# Fitting an antibody to a HicA family toxin

A lysine projects from a helix of the target, a HicA family addiction module toxin from the Patescibacteria group, offering both a greasy stalk and a charged tip. Nearby, a loop presents an isoleucine among arginines. The binder is an antibody Fv.

Target: MSHFPPTNVREWIKTLERLGFEERRVGRGKHVNKFTHPTRHTSDNRIQRDFIIIPHKIFPVLSTHIVKGLVLFGFSIKEIEAASKG

Starting design: VH: EVQLVESGGGLVQPGRSLRLSCTASGFTFSDYALSWVRQAPGKGLEWVAEIRDKEDNYHTEYAESVKGRFTISRDDSKSIVYLQMNSLRTEDTALYYCTRDFVVNLALLPPSEGNLDVWGKGTTVTVSS VL: DIQMTQSPSSVSASVGDRVTITCRASQSISFLLNWYQQKPGKAPKLLIYAADLLQSGVPSRFSGSGSGTDFTLTISSLQPEDFASYFCQQLSRTPLTFGGGTKVEME

Computed backbone of the complex, before any changes:
Amino acid sequence: MSHFPPTNVREWIKTLERLGFEERRVGRGKHVNKFTHPTRHTSDNRIQRDFIIIPHKIFPVLSTHIVKGLVLFGFSIKEIEAASKG
Amino acid sequence: EVQLVESGGGLVQPGRSLRLSCTASGFTFSDYALSWVRQAPGKGLEWVAEIRDKEDNYHTEYAESVKGRFTISRDDSKSIVYLQMNSLRTEDTALYYCTRDFVVNLALLPPSEGNLDVWGKGTTVTVSS
Amino acid sequence: DIQMTQSPSSVSASVGDRVTITCRASQSISFLLNWYQQKPGKAPKLLIYAADLLQSGVPSRFSGSGSGTDFTLTISSLQPEDFASYFCQQLSRTPLTFGGGTKVEME
């Protein structure tokens, strides 16, 4: 049974990619978990910058933070849940 | 330890000016927005002004009650935020708090460091004839 | 400007009581609402951020709920240290307005 929200890095990266986020490279040969979206942007970057970084560890509350951040990009909870499940 | 320490309050007559300072330590000051919030004696909290970080071009915003009279500014090299208060009125009498504010990507907040609420102890401004 | 209407302005309660405080925003603020506790002579302390997320070190008897315009802070079983004033604050857009406060006092 799939759990929402995702609880690990791999699942979050897949979820962001399915939502249309694109990974941004920061350094040569190193994978940095920074993501931007070509058409969905935050309306106010006070709480959420116009990018998402997925850290190397996901604490449970951090998954809730990422979901709330995605809502500020304009995604519905249903869209995010669907993307997390494939 | 994360700290904000306000100074510069005092007793002044209406129409005069004061400059408040807030010195920050224990965090990367340049990454945060800062605000001033005031509380009149026995009253509630009133947000006064905000200055955003360099990434947001140091954008400032003010409460309507202080626009044109108060100016917020910051010096990232010294980790200080200022509030220049001109044309003071008796209704500006309050305890003025410096606060660390809101400019955080939610997905980057570690649980132990999700502190969006660092407040100083405040500095008292009394405007009286 | 977004007006925050907080109610009640005060409540008399006893240790062990369930206390509910509400805030209403004049227009939608999504989940961008904080709750603060303030004891006399002290700076405010953040309890709840993003409407329903508990700040580190805050007891689980505190909870927040709501989205859009209507928000609630609940203390499930009041403790002696919870007698204080409580404020909501919207963070959706400047000016960053506070509710008028609710004083929770011993009956």

All structures and changes in binding described here are computed predictions, not measurements. Binder residues are marked VH or VL and numbered sequentially along each chain; unmarked residues are the target's. Each variant is built on and compared with the best design so far, the incumbent.

## VH D to N at position 56 and VL F to I at position 31

VH D56, in CDR-H2, hydrogen-bonds to N45 and forms a salt bridge with R49. VL F31, in CDR-L1, rests against the helix at K68, V71 and L72. What happens to binding when they become N and I?

It probably deteriorates sharply, and the starting design stays. No reliable bound arrangement emerges. Losing the charge, the aromatic ring or both could be responsible.

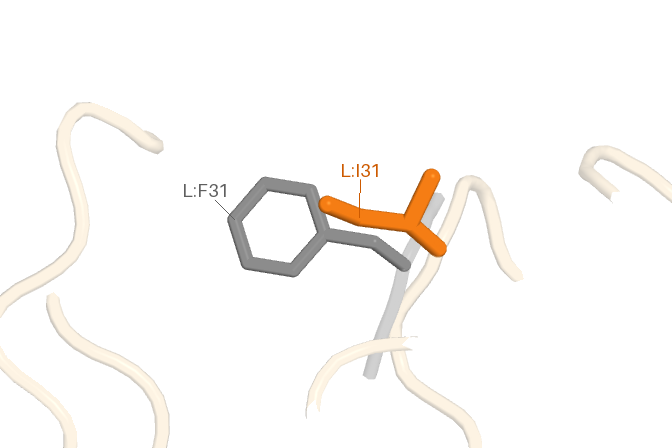
VL F to I at position 31, with the old side chain gray and the new orange; target residues, blue in close-ups, are too distant to appear here. Only one of the repeated predictions is pictured each time, with dashes for its possible hydrogen bonds; only those that persist from model to model count as bonds in the text.

## VL F to Y at position 31

Y keeps the ring that VL F31 lays against K68, V71 and L72, and adds a hydroxyl. Is this change affinity-enhancing, affinity-reducing or affinity-neutral?

Strongly affinity-reducing, by prediction. The antibody cannot be placed with confidence. Perhaps this nonpolar patch has neither room nor a hydrogen-bond partner for the hydroxyl.

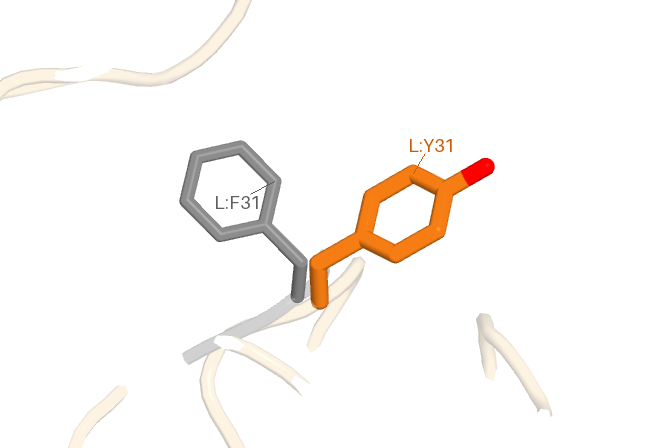
VL F to Y at position 31, with the old binder overlaid on the new pose.

## VH D to L at position 101

VH D101, in CDR-H3, has no consistent contact with the target. Is the variant with L here worse at binding than the incumbent?

No, it is predicted to be better, and it becomes the incumbent. VH L101 makes no lasting contact either, and the hydrogen bonds from VH D56 to N45 and VH N105 to the F51 backbone disappear. The contacts do not explain the gain; an effect on loop shape is possible.

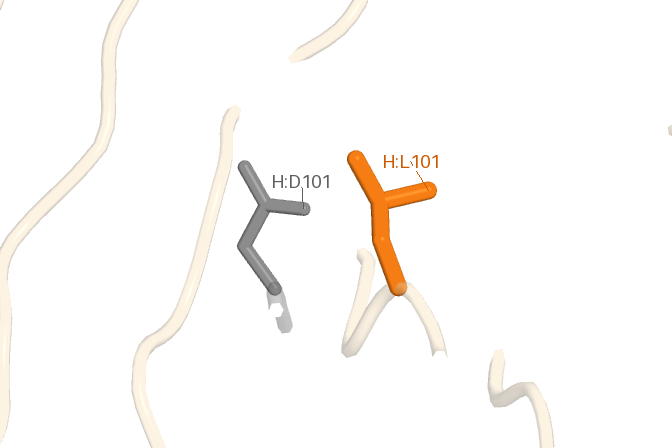
VH D to L at position 101, with no target residue near enough to draw.

## VL F to I at position 31

This time the ring of VL F31, lying on K68, V71 and L72, gives way to I with no accompanying change. Does that compromise recognition of the target?

Yes, modelled recognition is compromised. VL I31 reaches the same residues, so the difference may be one of fit: a smaller, branched side chain probably covers the helix less fully than a flat ring.

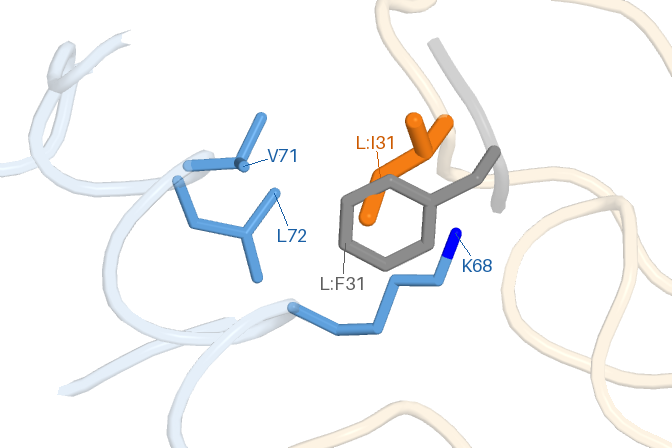
VL F to I at position 31, beside target K68, V71 and L72.

## VL T to E at position 94

VL T94, in CDR-L3, only grazes R46. What happens to binding when the binder carries E here?

Binding probably deteriorates. VL E94 forms a salt bridge with R46 and VH L106 gains contact with K68, but VH E50 loses its own bridge to R46. The new acid seems to trade one pairing for another while adding a charge that is costly to remove from water.

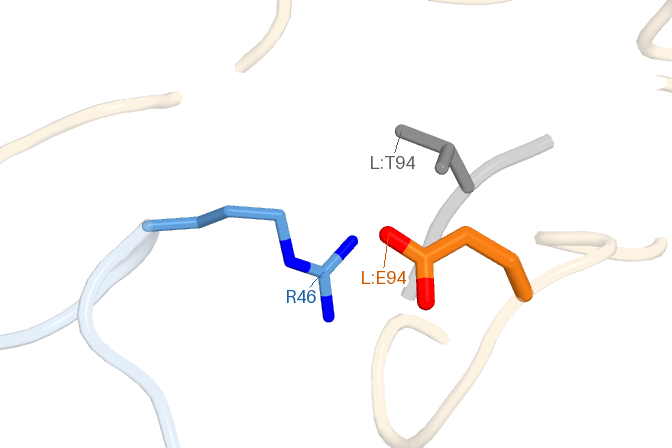
VL T to E at position 94, beside target R46.

## VL L to K at position 53

VL L53, in CDR-L2, leans on T64 and K68. Would K here enhance affinity, reduce it or leave it alone?

It greatly reduces predicted affinity, and no trustworthy complex results. A likely reason is that a nonpolar contact is replaced by a positive charge beside the positive K68.

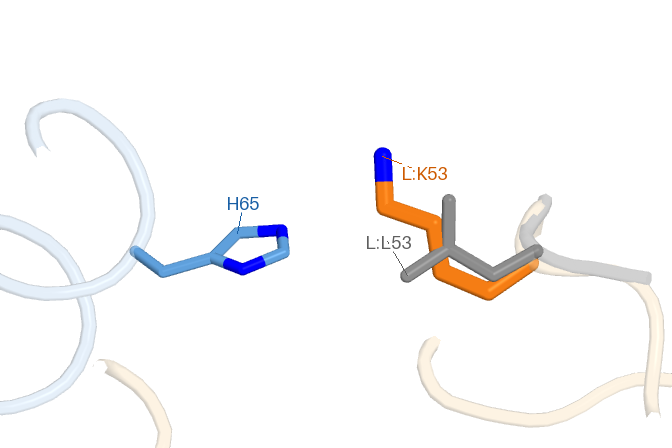
VL L to K at position 53, overlaid in the new pose with target H65.

## VL L to D at position 32

VL L32, in CDR-L1, touches both I47 in the target's loop and L72 in its helix. Does the variant with D bind worse than the incumbent?

Yes, far worse in the prediction, with no dependable placement on the target. Burying a carboxylate between these hydrocarbon side chains would presumably strip away its water and offer nothing in return.

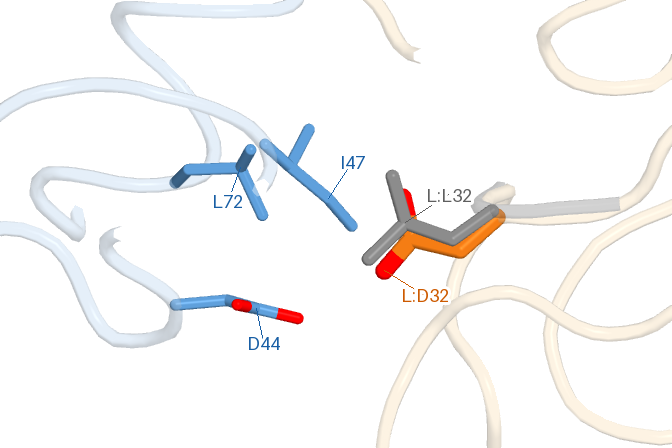
VL L to D at position 32, with target D44, I47 and L72.

## VL D to K at position 52

VL D52, in CDR-L2, forms a salt bridge with K68. Does reversing its charge with K compromise recognition?

Yes, recognition is expected to suffer severely. The bound geometry becomes uncertain, plausibly because attraction to the tip of K68 turns into repulsion.

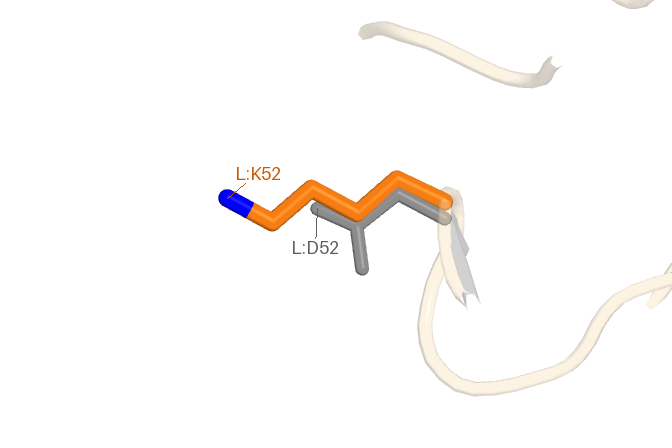
VL D to K at position 52, with the old binder overlaid on the new pose.

## VH D to Q at position 53 and VH L to K at position 106

In the incumbent, VH D53 pairs with R49. VH L106, in CDR-H3, hydrogen-bonds through its backbone to Q48 and nestles among Q48, I52, H65 and G69. What happens to binding when they become Q and K?

It probably stays level, and the incumbent is kept. VH Q53 merely brushes R49, VH K106 has no stable contact, and VH N105 now meets Q48. Neighbouring acids and a flexible CDR-H3 may absorb the losses, though the changes could also offset each other.

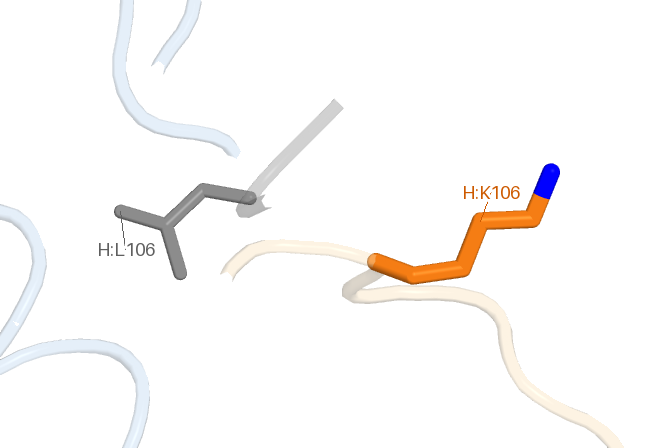
VH L to K at position 106, with the old binder overlaid on the new pose.

## VL L to W at position 91

VL L91, in CDR-L3, hardly reaches R46 and I47. Is a change to W affinity-enhancing, affinity-reducing or affinity-neutral?

Affinity-enhancing, as computed, so the new incumbent carries VL W91 alongside VH L101. The larger ring settles against I47. That hydrophobic contact may outweigh the accompanying loss of the salt bridge between VH E50 and R46.

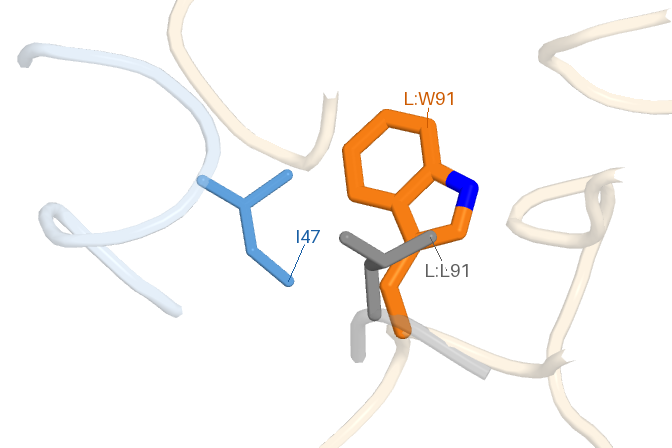
VL L to W at position 91, beside target I47.

## VL F to L at position 31 and VL L to V at position 53

VL F31 covers K68, V71 and L72, while VL L53 meets T64 and K68. Is a variant with L and V in their places worse at binding than the incumbent?

Yes, it is predicted to be much worse, and yields no convincing complex. Both side chains stay hydrophobic but shrink, which may loosen the enclosure around K68. Their separate shares are unknown.

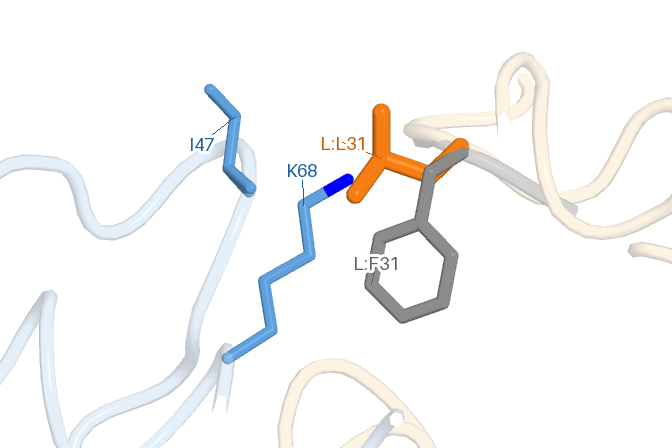
VL F to L at position 31, overlaid in the new pose with target I47 and K68.

## VH P to G at position 111

VH P111, in CDR-H3, touches F59 in the starting design but has no persistent contact in the incumbent. Does G here compromise recognition?

Yes, predicted recognition weakens. VH G111 also lacks a steady partner, so contacts give no explanation. Proline restrains a backbone and glycine frees it, so the loop may become harder to hold in shape.

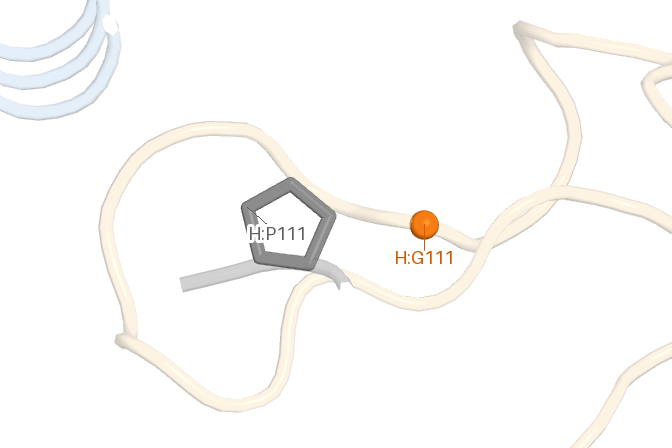
VH P to G at position 111, with the old binder overlaid on the new pose.

## VH D to N at position 56 and VH V to W at position 104

VH D56 forms a salt bridge with R49, and VH V104, in CDR-H3, skims R46 and I47. What happens to binding when they become N and W?

Binding probably deteriorates. VH W104 hydrogen-bonds to Q48 and presses on H65 and K68, but VH N56 gives up the bridge and only grazes N45. VH L106 gains contact with Q48 and I66 while losing its backbone hydrogen bond to H65. The lost charge or the added bulk could be at fault.

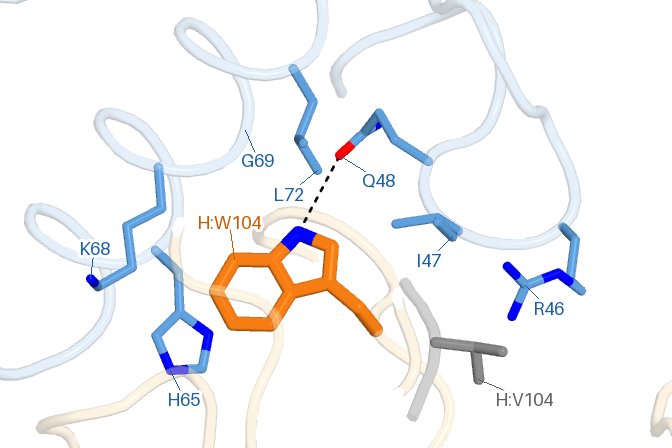
VH V to W at position 104, among target residues including Q48, H65 and K68.

## VL A to D at position 50

VL A50, in CDR-L2, sits against K68 and hydrogen-bonds to it through the backbone. Would D here enhance affinity, reduce it or be neutral?

It is predicted to reduce affinity drastically, leaving no credible bound structure. An acid near a lysine looks attractive, but this spot probably has room only for a small side chain, and VL D52 already supplies a countercharge.

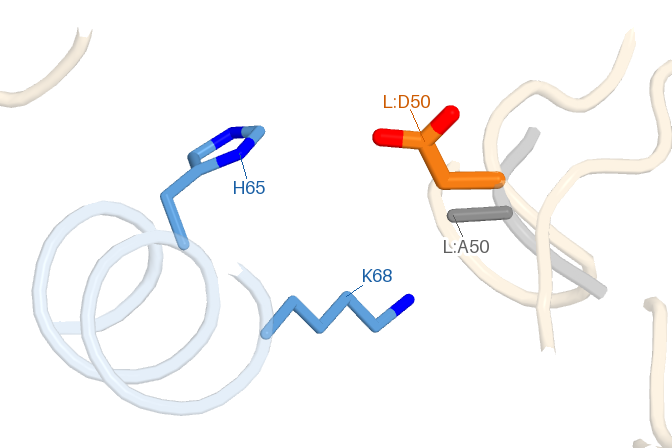
VL A to D at position 50, with target H65 and K68.

## VH V to L at position 104 and VL W to L at position 91

VH V104 lightly touches R46 and I47, and VL W91 lies against I47. Is the variant with L at both positions worse at binding than the incumbent?

No, modelled binding is better, and it takes over. The pose shifts: VH L104 contacts I47, H65 and K68, and its backbone hydrogen-bonds to H65 and the I47 backbone. VL L91 only brushes D44, R46 and I47. VH E50 regains R46, VH D56 hydrogen-bonds to N45 and VH R52 to that residue's backbone, while VH L106 loses its backbone bond to H65.

This variant differs only at VH 104 from the earlier incumbent that introduced VH L101, so the gain over that design belongs to VH L104, probably because it spans loop and helix. Whether removing VL W91 helps is untested.

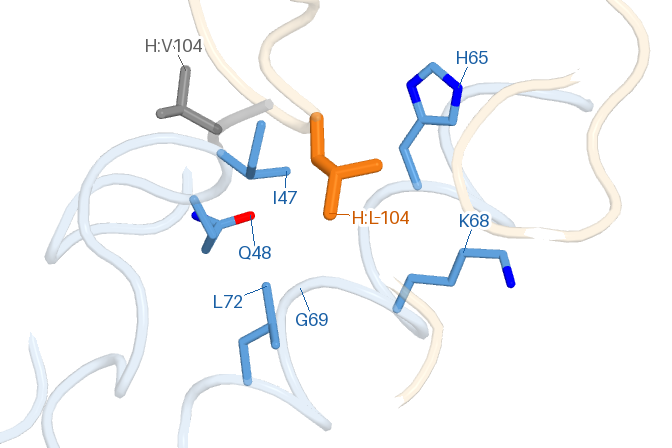
VH V to L at position 104, overlaid in the new pose among target residues including I47, H65 and K68.

## What the target asks of a binder

The last variant is the best overall. It differs from the start by VH D to L at position 101 and VH V to L at position 104, and is predicted to bind far better, with a confidently modelled interface.

Final design: VH: EVQLVESGGGLVQPGRSLRLSCTASGFTFSDYALSWVRQAPGKGLEWVAEIRDKEDNYHTEYAESVKGRFTISRDDSKSIVYLQMNSLRTEDTALYYCTRLFVLNLALLPPSEGNLDVWGKGTTVTVSS VL: DIQMTQSPSSVSASVGDRVTITCRASQSISFLLNWYQQKPGKAPKLLIYAADLLQSGVPSRFSGSGSGTDFTLTISSLQPEDFASYFCQQLSRTPLTFGGGTKVEME

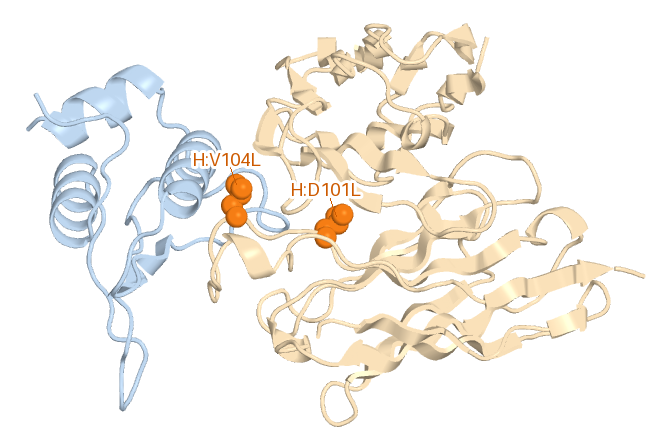
The whole final complex, with the target pale blue, the binder pale orange and side chains that differ from the start as orange spheres.

Around K68, the predictions favor a close fit: an unmodified phenyl ring at VL 31, a small residue at VL 50, an acid at VL 52 and leucine at VL 53. Around I47 they favor hydrophobic side chains, supplied by VL L32, VH F102, VH L104 and VH L101, which reaches R46 and I47 in the final pose. Acids meet the arginines, with VH E50 at R46 and VH D53, VH E55 and VH D56 at R49, although VH D53 appears replaceable.

The predictions argue against positive charge beside K68, polar groups on the hydrophobic patches, smaller side chains over the helix, a competing acid at R46 and glycine in place of VH P111. An added contact is worth weighing against the ones it displaces.